# Substitutions in a minibinder against a Flavobacterium lipocalin family protein

Target, a lipocalin family protein from an unclassified Flavobacterium: MKKNYILILLMVTLSLSISSCSNDDDNNSIESTWEATHEGLIVDGVETLTPISNEGGCDKNTITFLNNGTYTETYSEFNDSECATFSESGTWSKEGNSLTTKYTAYDDDEAVIAEILELNKSTLKLKYIHTDPQGKVVEIYVVVLKRK

Starting binder, 94 residues: DPRIREVLERLRRYFESRGEIRARFYAALEAAADAGDDDEIERLARSVAYILRSRRGVLKRLLEREGLEEFADIRSSEDAVDVVVRLMREVRDE

Co-folded model of the target and the binder:
């Protein structure tokens, strides 16, 4: 592939809100290890993202999606001058831009549905909407991950 | 029980570190506990358990660190809700 197409893609992205797929590499790549880099909330339609802090130099949080429909999530916490790392596993499936996950350790947990806002060679961006039992939105959470 | 206070204090700091909206949400749970509003405590505890969902080990680790292992056997979303509710009621009754 000639580098000329890379320049064209960059110019198109700079011209705002590109809605079309970029190339074939973007279509099939959720199966990877992803490292969380930013998180935030959407409040009254306004998204605010902040970098995820690695307090104490702890490892960044990751999500790995495997071809067999399983996934593993790792996260670290800095406490008492040391890092503690946790791992959780579950099942995943994807239909269009709808990502469904369920933790294996919770026998009666409901599956969680995230909207995929961005999925390309380098970036996975997910949106979660949490509602209370009456259907009222409690929180709209966004996480941005980079392919490791 | 000072161990319960420590767990709740660390949870409060965790929510505060996630921004003003989450900090206000946790403060609403504390206010419901102070008021003895059991229905509101349960409603807000479900949202706390949900927000901790991607970090389900946070609550469990805090409980284990304080030696509260009888609370730390969290095997479901309902267990997490029940633990938060029990902790808030224990602090209220002191």
């Amino acid at each position: 592939m000639k580098k000329n197409y890379i320049l064209i893609l960059l110019m198109v992205t700079l011209s705002l809100s590109i809605s079309s797929c970029s190339n074939d590499d973007d279509n099939n790549s959720i199966e990877s290890t992803w490292e969380a880099t930013h998180e935030g909330l959407i409040v009254d339609g306004v998204e605010t993202l902040t970098p995820i802090s690695n307090e104490g130099g702890c490892d960044k949080n990751t999500i790995t999606f495997l071809n067999n429909g399983t996934y593993t999530e790792t996260y670290s916490e800095f406490n008492d001058s040391e890092c503690a790392t946790f791992s959780e596993s579950g099942t995943w499936s994807k239909e269009g831009n709808s990502l469904t996950t369920k933790y294996t350790a919770y026998d009666d947990d409901e599956a969680v549905i995230a909207e995929i806002l961005e999925l390309n060679k380098s970036t996975l961006k997910l949106k979660y909407i949490h509602t209370d039992p009456q259907g009222k939105v409690v929180e709209i959470y966004v996480v941005v991950l980079k392919r490791k | 029980d000072p161990r319960i206070r420590e767990v709740l204090e660390r949870l409060r700091r965790y929510f505060e570190s996630r921004g003003e909206i989450r900090a206000r949400f946790y403060a609403a749970l504390e206010a419901a506990a102070d008021a003895g509003d059991d229905d509101e405590i349960e409603r807000l505890a479900r949202s706390v358990a949900y927000i901790l969902r991607s970090r389900r080990g946070v609550l469990k680790r805090l409980l284990e660190r304080e030696g509260l292992e009888e609370f730390a056997d969290i095997r479901s979303s309902e267990d997490a809700v029940d633990v938060v509710v029990r902790l808030m009621r224990e602090v209220r009754d002191e």

The site spanned several target strands and nearby loops, mixing acidic residues with aromatic and aliphatic ones. All structures and binding effects here were computed, not measured. Each design was compared with the parent sequence, meaning the best one so far. The starting binder could not be placed reliably on the target, so its contacts were unknown.

## 1. R65L and S77N

Binder R65 in helix 4 became leucine, and S77 in helix 5 became asparagine. With these substitutions, binding was predicted to weaken. The placement remained uncertain, leaving no contacts to explain why.

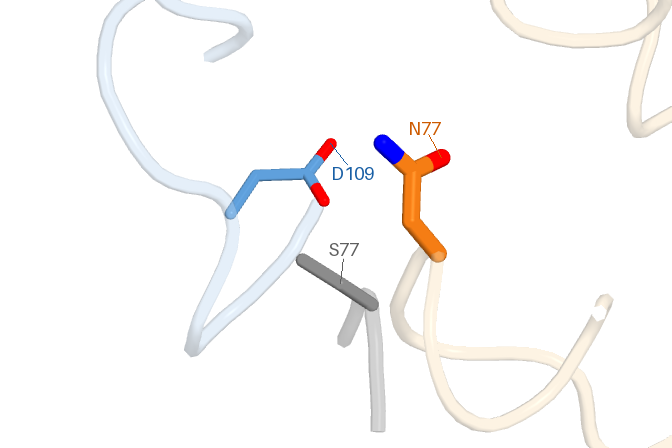
S77N near target D109, with the old side chain gray, the new one orange and target residues blue. Here and below, any dashes link polar atoms that lie close in one sampled model; the text goes by what most predictions agree on, which may be fewer bonds.

## 2. G57R and I74V

Helix 4 received an arginine in place of G57, while loop residue I74 was shortened to valine. Predicted binding deteriorated versus the parent sequence. Extra positive charge might seem suited to an acidic target, but this pair produced no dependable binding geometry.

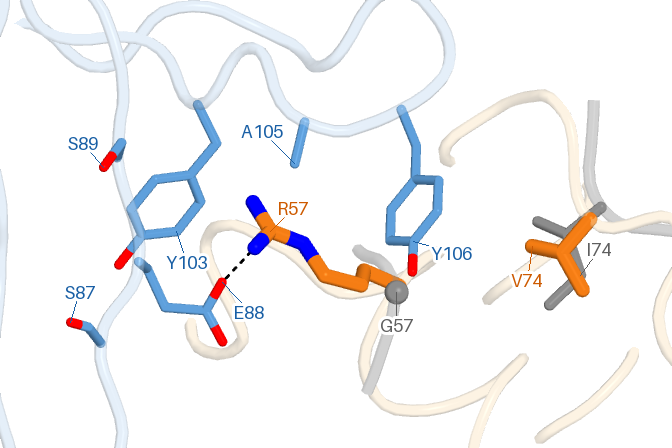
G57R and I74V with target E88, Y103 and Y106, the old binder overlaid on the new pose.

## 3. Y50M and E78K

Y50 in helix 3 became a flexible, nonpolar methionine, and the charge of E78 in helix 5 was reversed. The computed verdict was neutral, so the parent sequence stayed. M50 did settle against target V112, Y128 and H130, whereas K78 found no lasting partner. That suggested a patch receptive to nonpolar side chains.

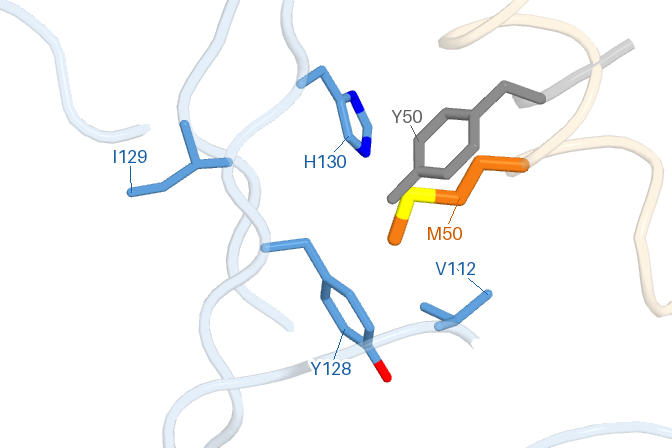
Y50M with target V112, Y128, I129 and H130.

## 4. R18H and S77K

This design replaced R18 in helix 1 with histidine and S77 with lysine, effectively moving a positive charge. The predicted change in binding was a decrease. The model offered no trustworthy interface from which to assign blame.

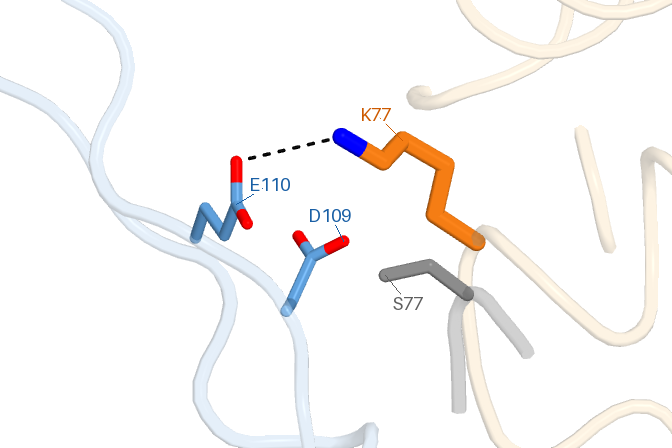
S77K near target D109 and E110.

## 5. S54W and R65N

The small loop residue S54 became tryptophan, and R65 became an uncharged asparagine. Once these were introduced, binding was expected to weaken. Both designs that removed R65 had now lost ground, but each had a second substitution and neither docked convincingly.

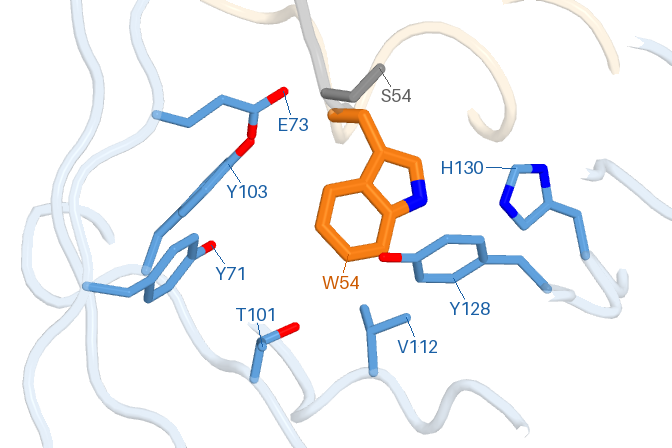
S54W with target residues including E73, Y103 and Y128.

## 6. S54I and V58Y

S54 became isoleucine, and V58 in helix 4 grew into tyrosine. Modelled binding held about steady. The added bulk did not resolve where the binder sat, and neither substitution was kept.

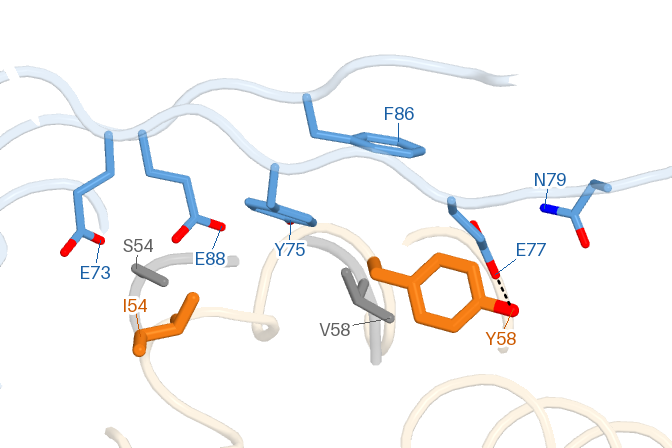
V58Y and S54I with target E73, Y75, E77 and F86, the old binder overlaid on the new pose.

## 7. I74V and S76I

Both substitutions lay in the loop before helix 5, trimming I74 and making S76 hydrophobic. The prediction came out as a loss. I74V had now appeared in two unfavorable pairs, though without a credible pose the cause stayed open.

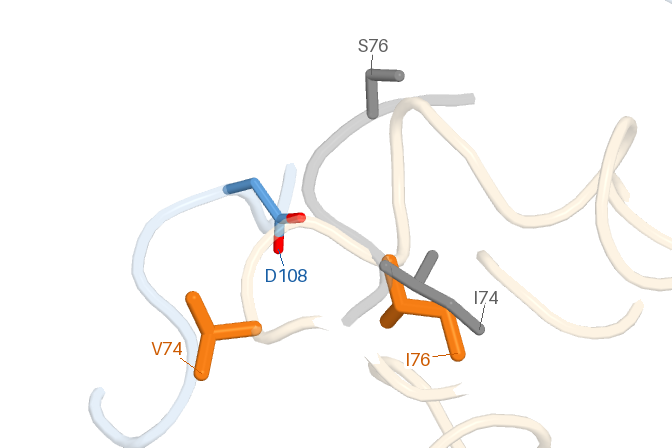
S76I and I74V near target D108, the old binder overlaid on the new pose.

## 8. R43V and Y50R

Helix 3 gave up an arginine at position 43 and acquired one at 50. Computed binding decreased, and the docking was again unresolved. A charge may have suited the patch found by M50 poorly, although R43V could also have been responsible.

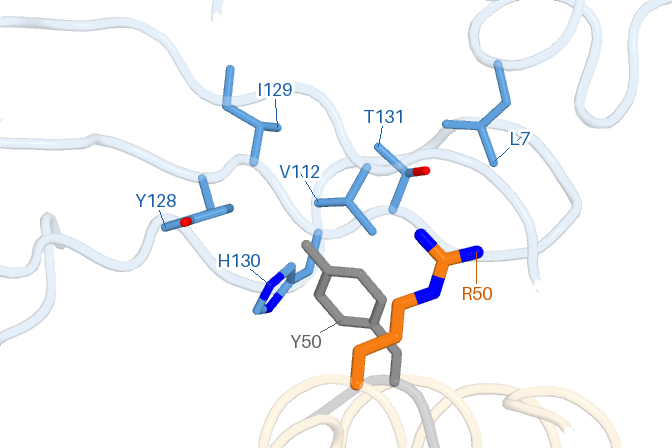
Y50R with target residues including V112, Y128 and H130.

## 9. A28L and Y50F

A28 in helix 2 became leucine, and Y50 lost its hydroxyl to become phenylalanine. With this pair, binding was predicted to improve, and the design became the parent sequence.

F50 rested against target V112 and H130, while L28 made no persistent contact with the target. A nonpolar ring plausibly fitted here without the cost of burying a hydroxyl or charge, and perhaps more snugly than methionine. L28 might still have helped through the binder's own fold.

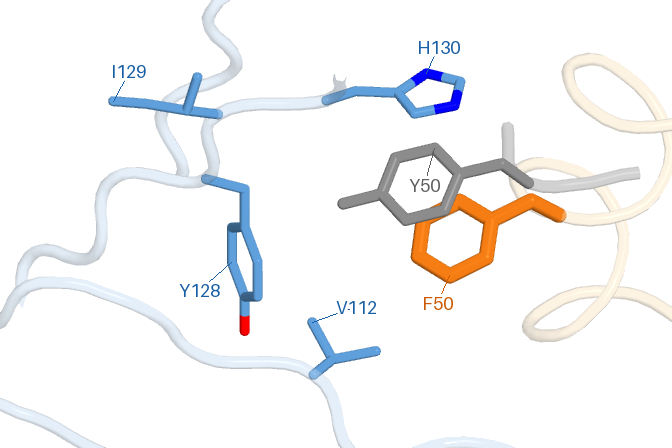
Y50F with target V112, Y128, I129 and H130.

## 10. S47G and S77P

Binder S47 in helix 3 had grazed target H130, and S77 had hydrogen bonded to D108, including through the backbone. They became glycine and proline. Predicted binding fell below that of the parent sequence, and the placement became unreliable again. Both substitutions removed a hydroxyl, and both residue types can destabilize helices, so either could have contributed.

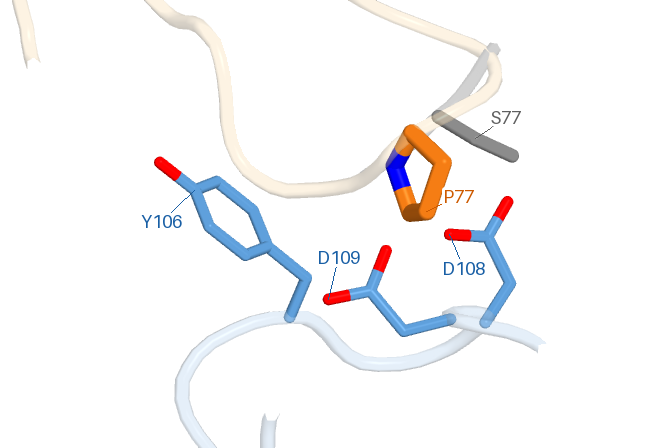
S77P near target Y106, D108 and D109, the variant overlaid on the earlier design's pose.

## 11. E20A and I21L

Binder E20, in the loop before helix 2, had lacked a consistent target partner, while neighboring I21 had lain against target E39, L41 and Y141. They became alanine and leucine. The computed verdict was a large gain, and both were carried forward.

A20 nestled against target T48 and T50, with a backbone hydrogen bond to T50, and L21 kept the same partners as isoleucine. Binder R18 gained packing against E39, and S47 now contacted and hydrogen bonded to E139. Meanwhile, F50 lost contact with V112 and R53 with Y103.

Removing a carboxylate near an acidic surface probably let the loop approach more closely, although leucine's different shape could have shared the credit.

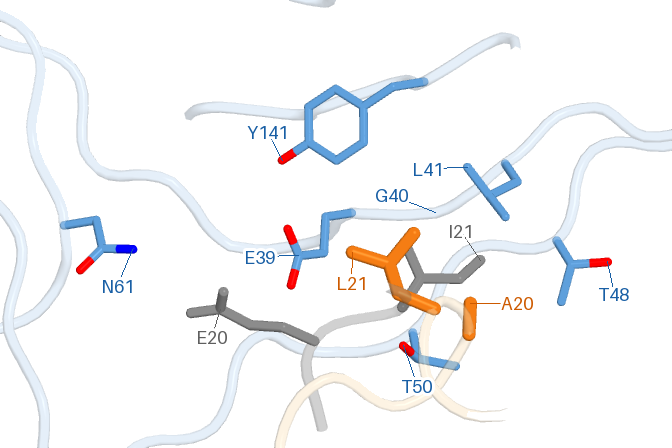
I21L and E20A with target residues including E39, L41, T48, T50 and Y141.

## 12. R18Q and V58F

Binder R18 had formed a salt bridge with target E39, and V58 had sat against Y75 and E77. They became glutamine and phenylalanine. The expected effect on binding was a decrease.

Q18 only brushed E39, T50 and S53. F58 contacted E77 and F86 and made a backbone hydrogen bond to Y75, but binder R61 lost its salt bridge to E77. The new aromatic contact apparently did not make up for two lost charge pairs.

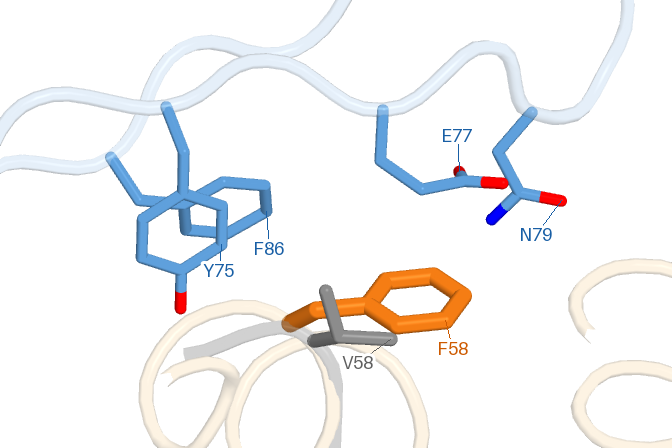
V58F with target Y75, E77, N79 and F86.

## 13. A20P and V58F

V58F was next paired with proline at binder A20, the residue that had met target T48 and T50. With these introduced, binding was predicted to weaken sharply.

The binder shifted, P20 had no stable contact, and F58 retained only E77. Binder R10 lost its salt bridge to D80, G57 its backbone hydrogen bond to Y75, and R61 its contact with A84. New contacts from R53 to V112 and R61 to Y75 evidently fell short of compensating. Proline's constrained backbone may have prevented the loop from reaching T50.

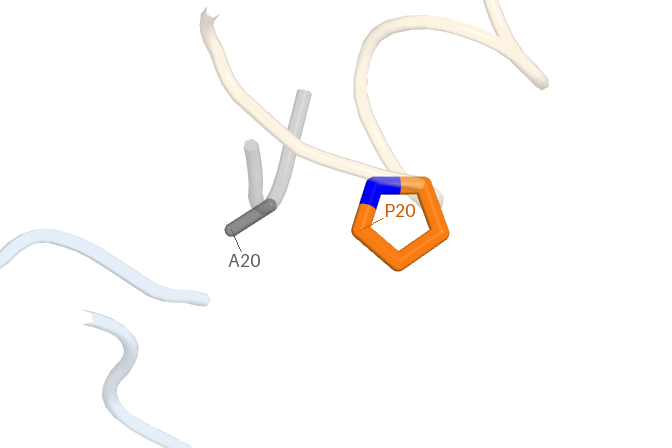
A20P, with the old binder overlaid on the new pose and no target residue close enough to draw.

## 14. A20P and L44F

Here the same substitution at the T48 and T50 contact accompanied L44F in helix 3, where leucine had not engaged the target. Modelled binding dropped far below that of the parent sequence.

F44 also stayed unengaged, and P20 merely skimmed L41 and T50, without the backbone hydrogen bond. R18 lost its packing against E39, and S47 lost its hold on E139. Two large losses with different companions made proline the likely culprit.

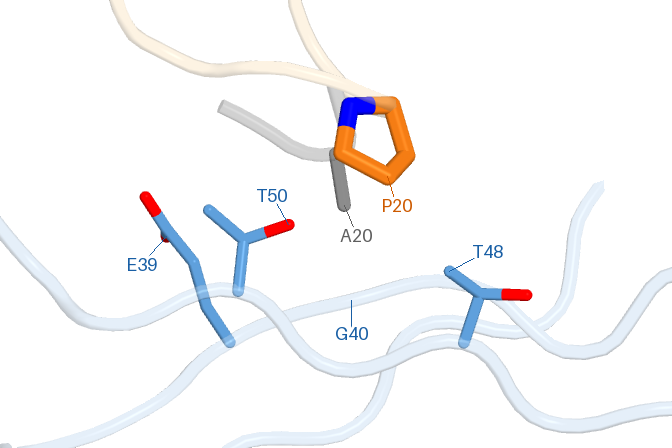
A20P with target E39, G40, T48 and T50.

## 15. S54G and S77Y

Binder S54 had hydrogen bonded to target E73, Y103 and, through the backbone, Y75, while S77 had bonded to E110. They became glycine and tyrosine. The computed verdict was no real change, and the parent sequence was retained.

G54 made a backbone hydrogen bond to Y106, and Y77 made one to D109. These replacements may have offset the lost bonds, suggesting some adaptability in this region.

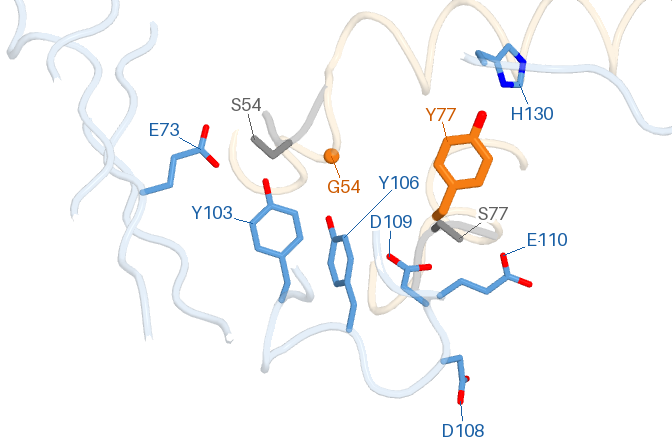
S54G and S77Y with target residues including E73, Y103, Y106, D109 and E110.

## 16. R53I and S77V

Binder loop residue R53 had leaned on target Y128 and Y141, and S77 had hydrogen bonded to E110. Both became branched hydrophobic residues. Predicted binding decreased.

I53 made only glancing contact with H130, as did V77 with E110. Although R46 gained contacts with D132 and V138, F50 lost Y128 and I129, and R18 lost its packing against E39. Isoleucine probably lacked arginine's reach across the tyrosines, and valine had no hydroxyl to offer E110.

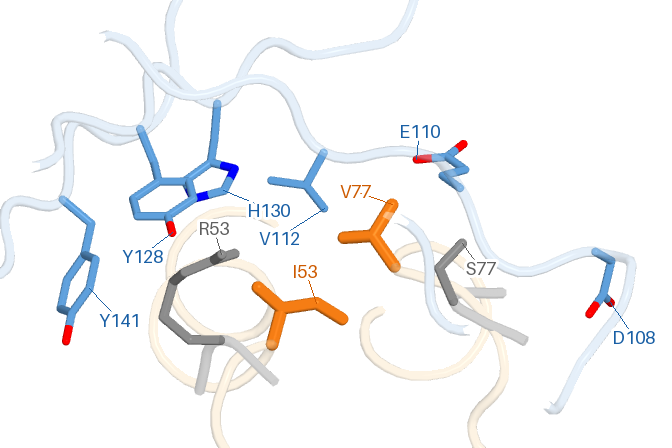
R53I and S77V with target residues including E110, Y128, H130 and Y141.

## What this target wants from a binder

The best sequence was design 11, carrying E20A, I21L, A28L and Y50F. It had a confidently modelled interface and far better predicted binding than the start.

Final binder: DPRIREVLERLRRYFESRGALRARFYALLEAAADAGDDDEIERLARSVAFILRSRRGVLKRLLEREGLEEFADIRSSEDAVDVVVRLMREVRDE

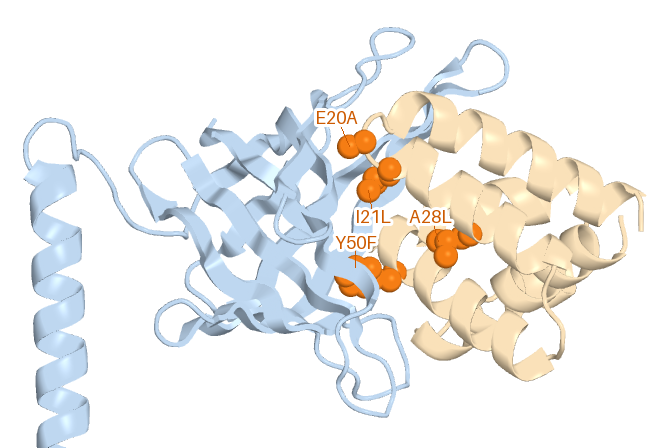
The final complex, with the target pale blue, the binder pale orange and side chains that differ from the start as orange spheres.

The predictions favored nonpolar anchors: phenylalanine at binder position 50 against target Y128, I129, H130 and Y141, leucine at 21 against L41 and Y141, and a small alanine at 20 whose backbone could bond to T50. They also favored keeping the long R53 against the tyrosines and a compact V58 beside Y75 and E77.

Around these anchors, binder arginines paired with target acids: R10 with D80, R18 and R55 with E39, R24 with E139, R61 with E77 and E82, and R65 with D80. Serines 47, 54 and 77 supplied hydrogen bonds, though the last two could be replaced together with little predicted effect.

The clearest thing to avoid was proline at 20. The models also leaned against glutamate there, a charge at 50, phenylalanine at 58 and removing interface arginines. Because substitutions always came in pairs, each of these preferences remained an inference.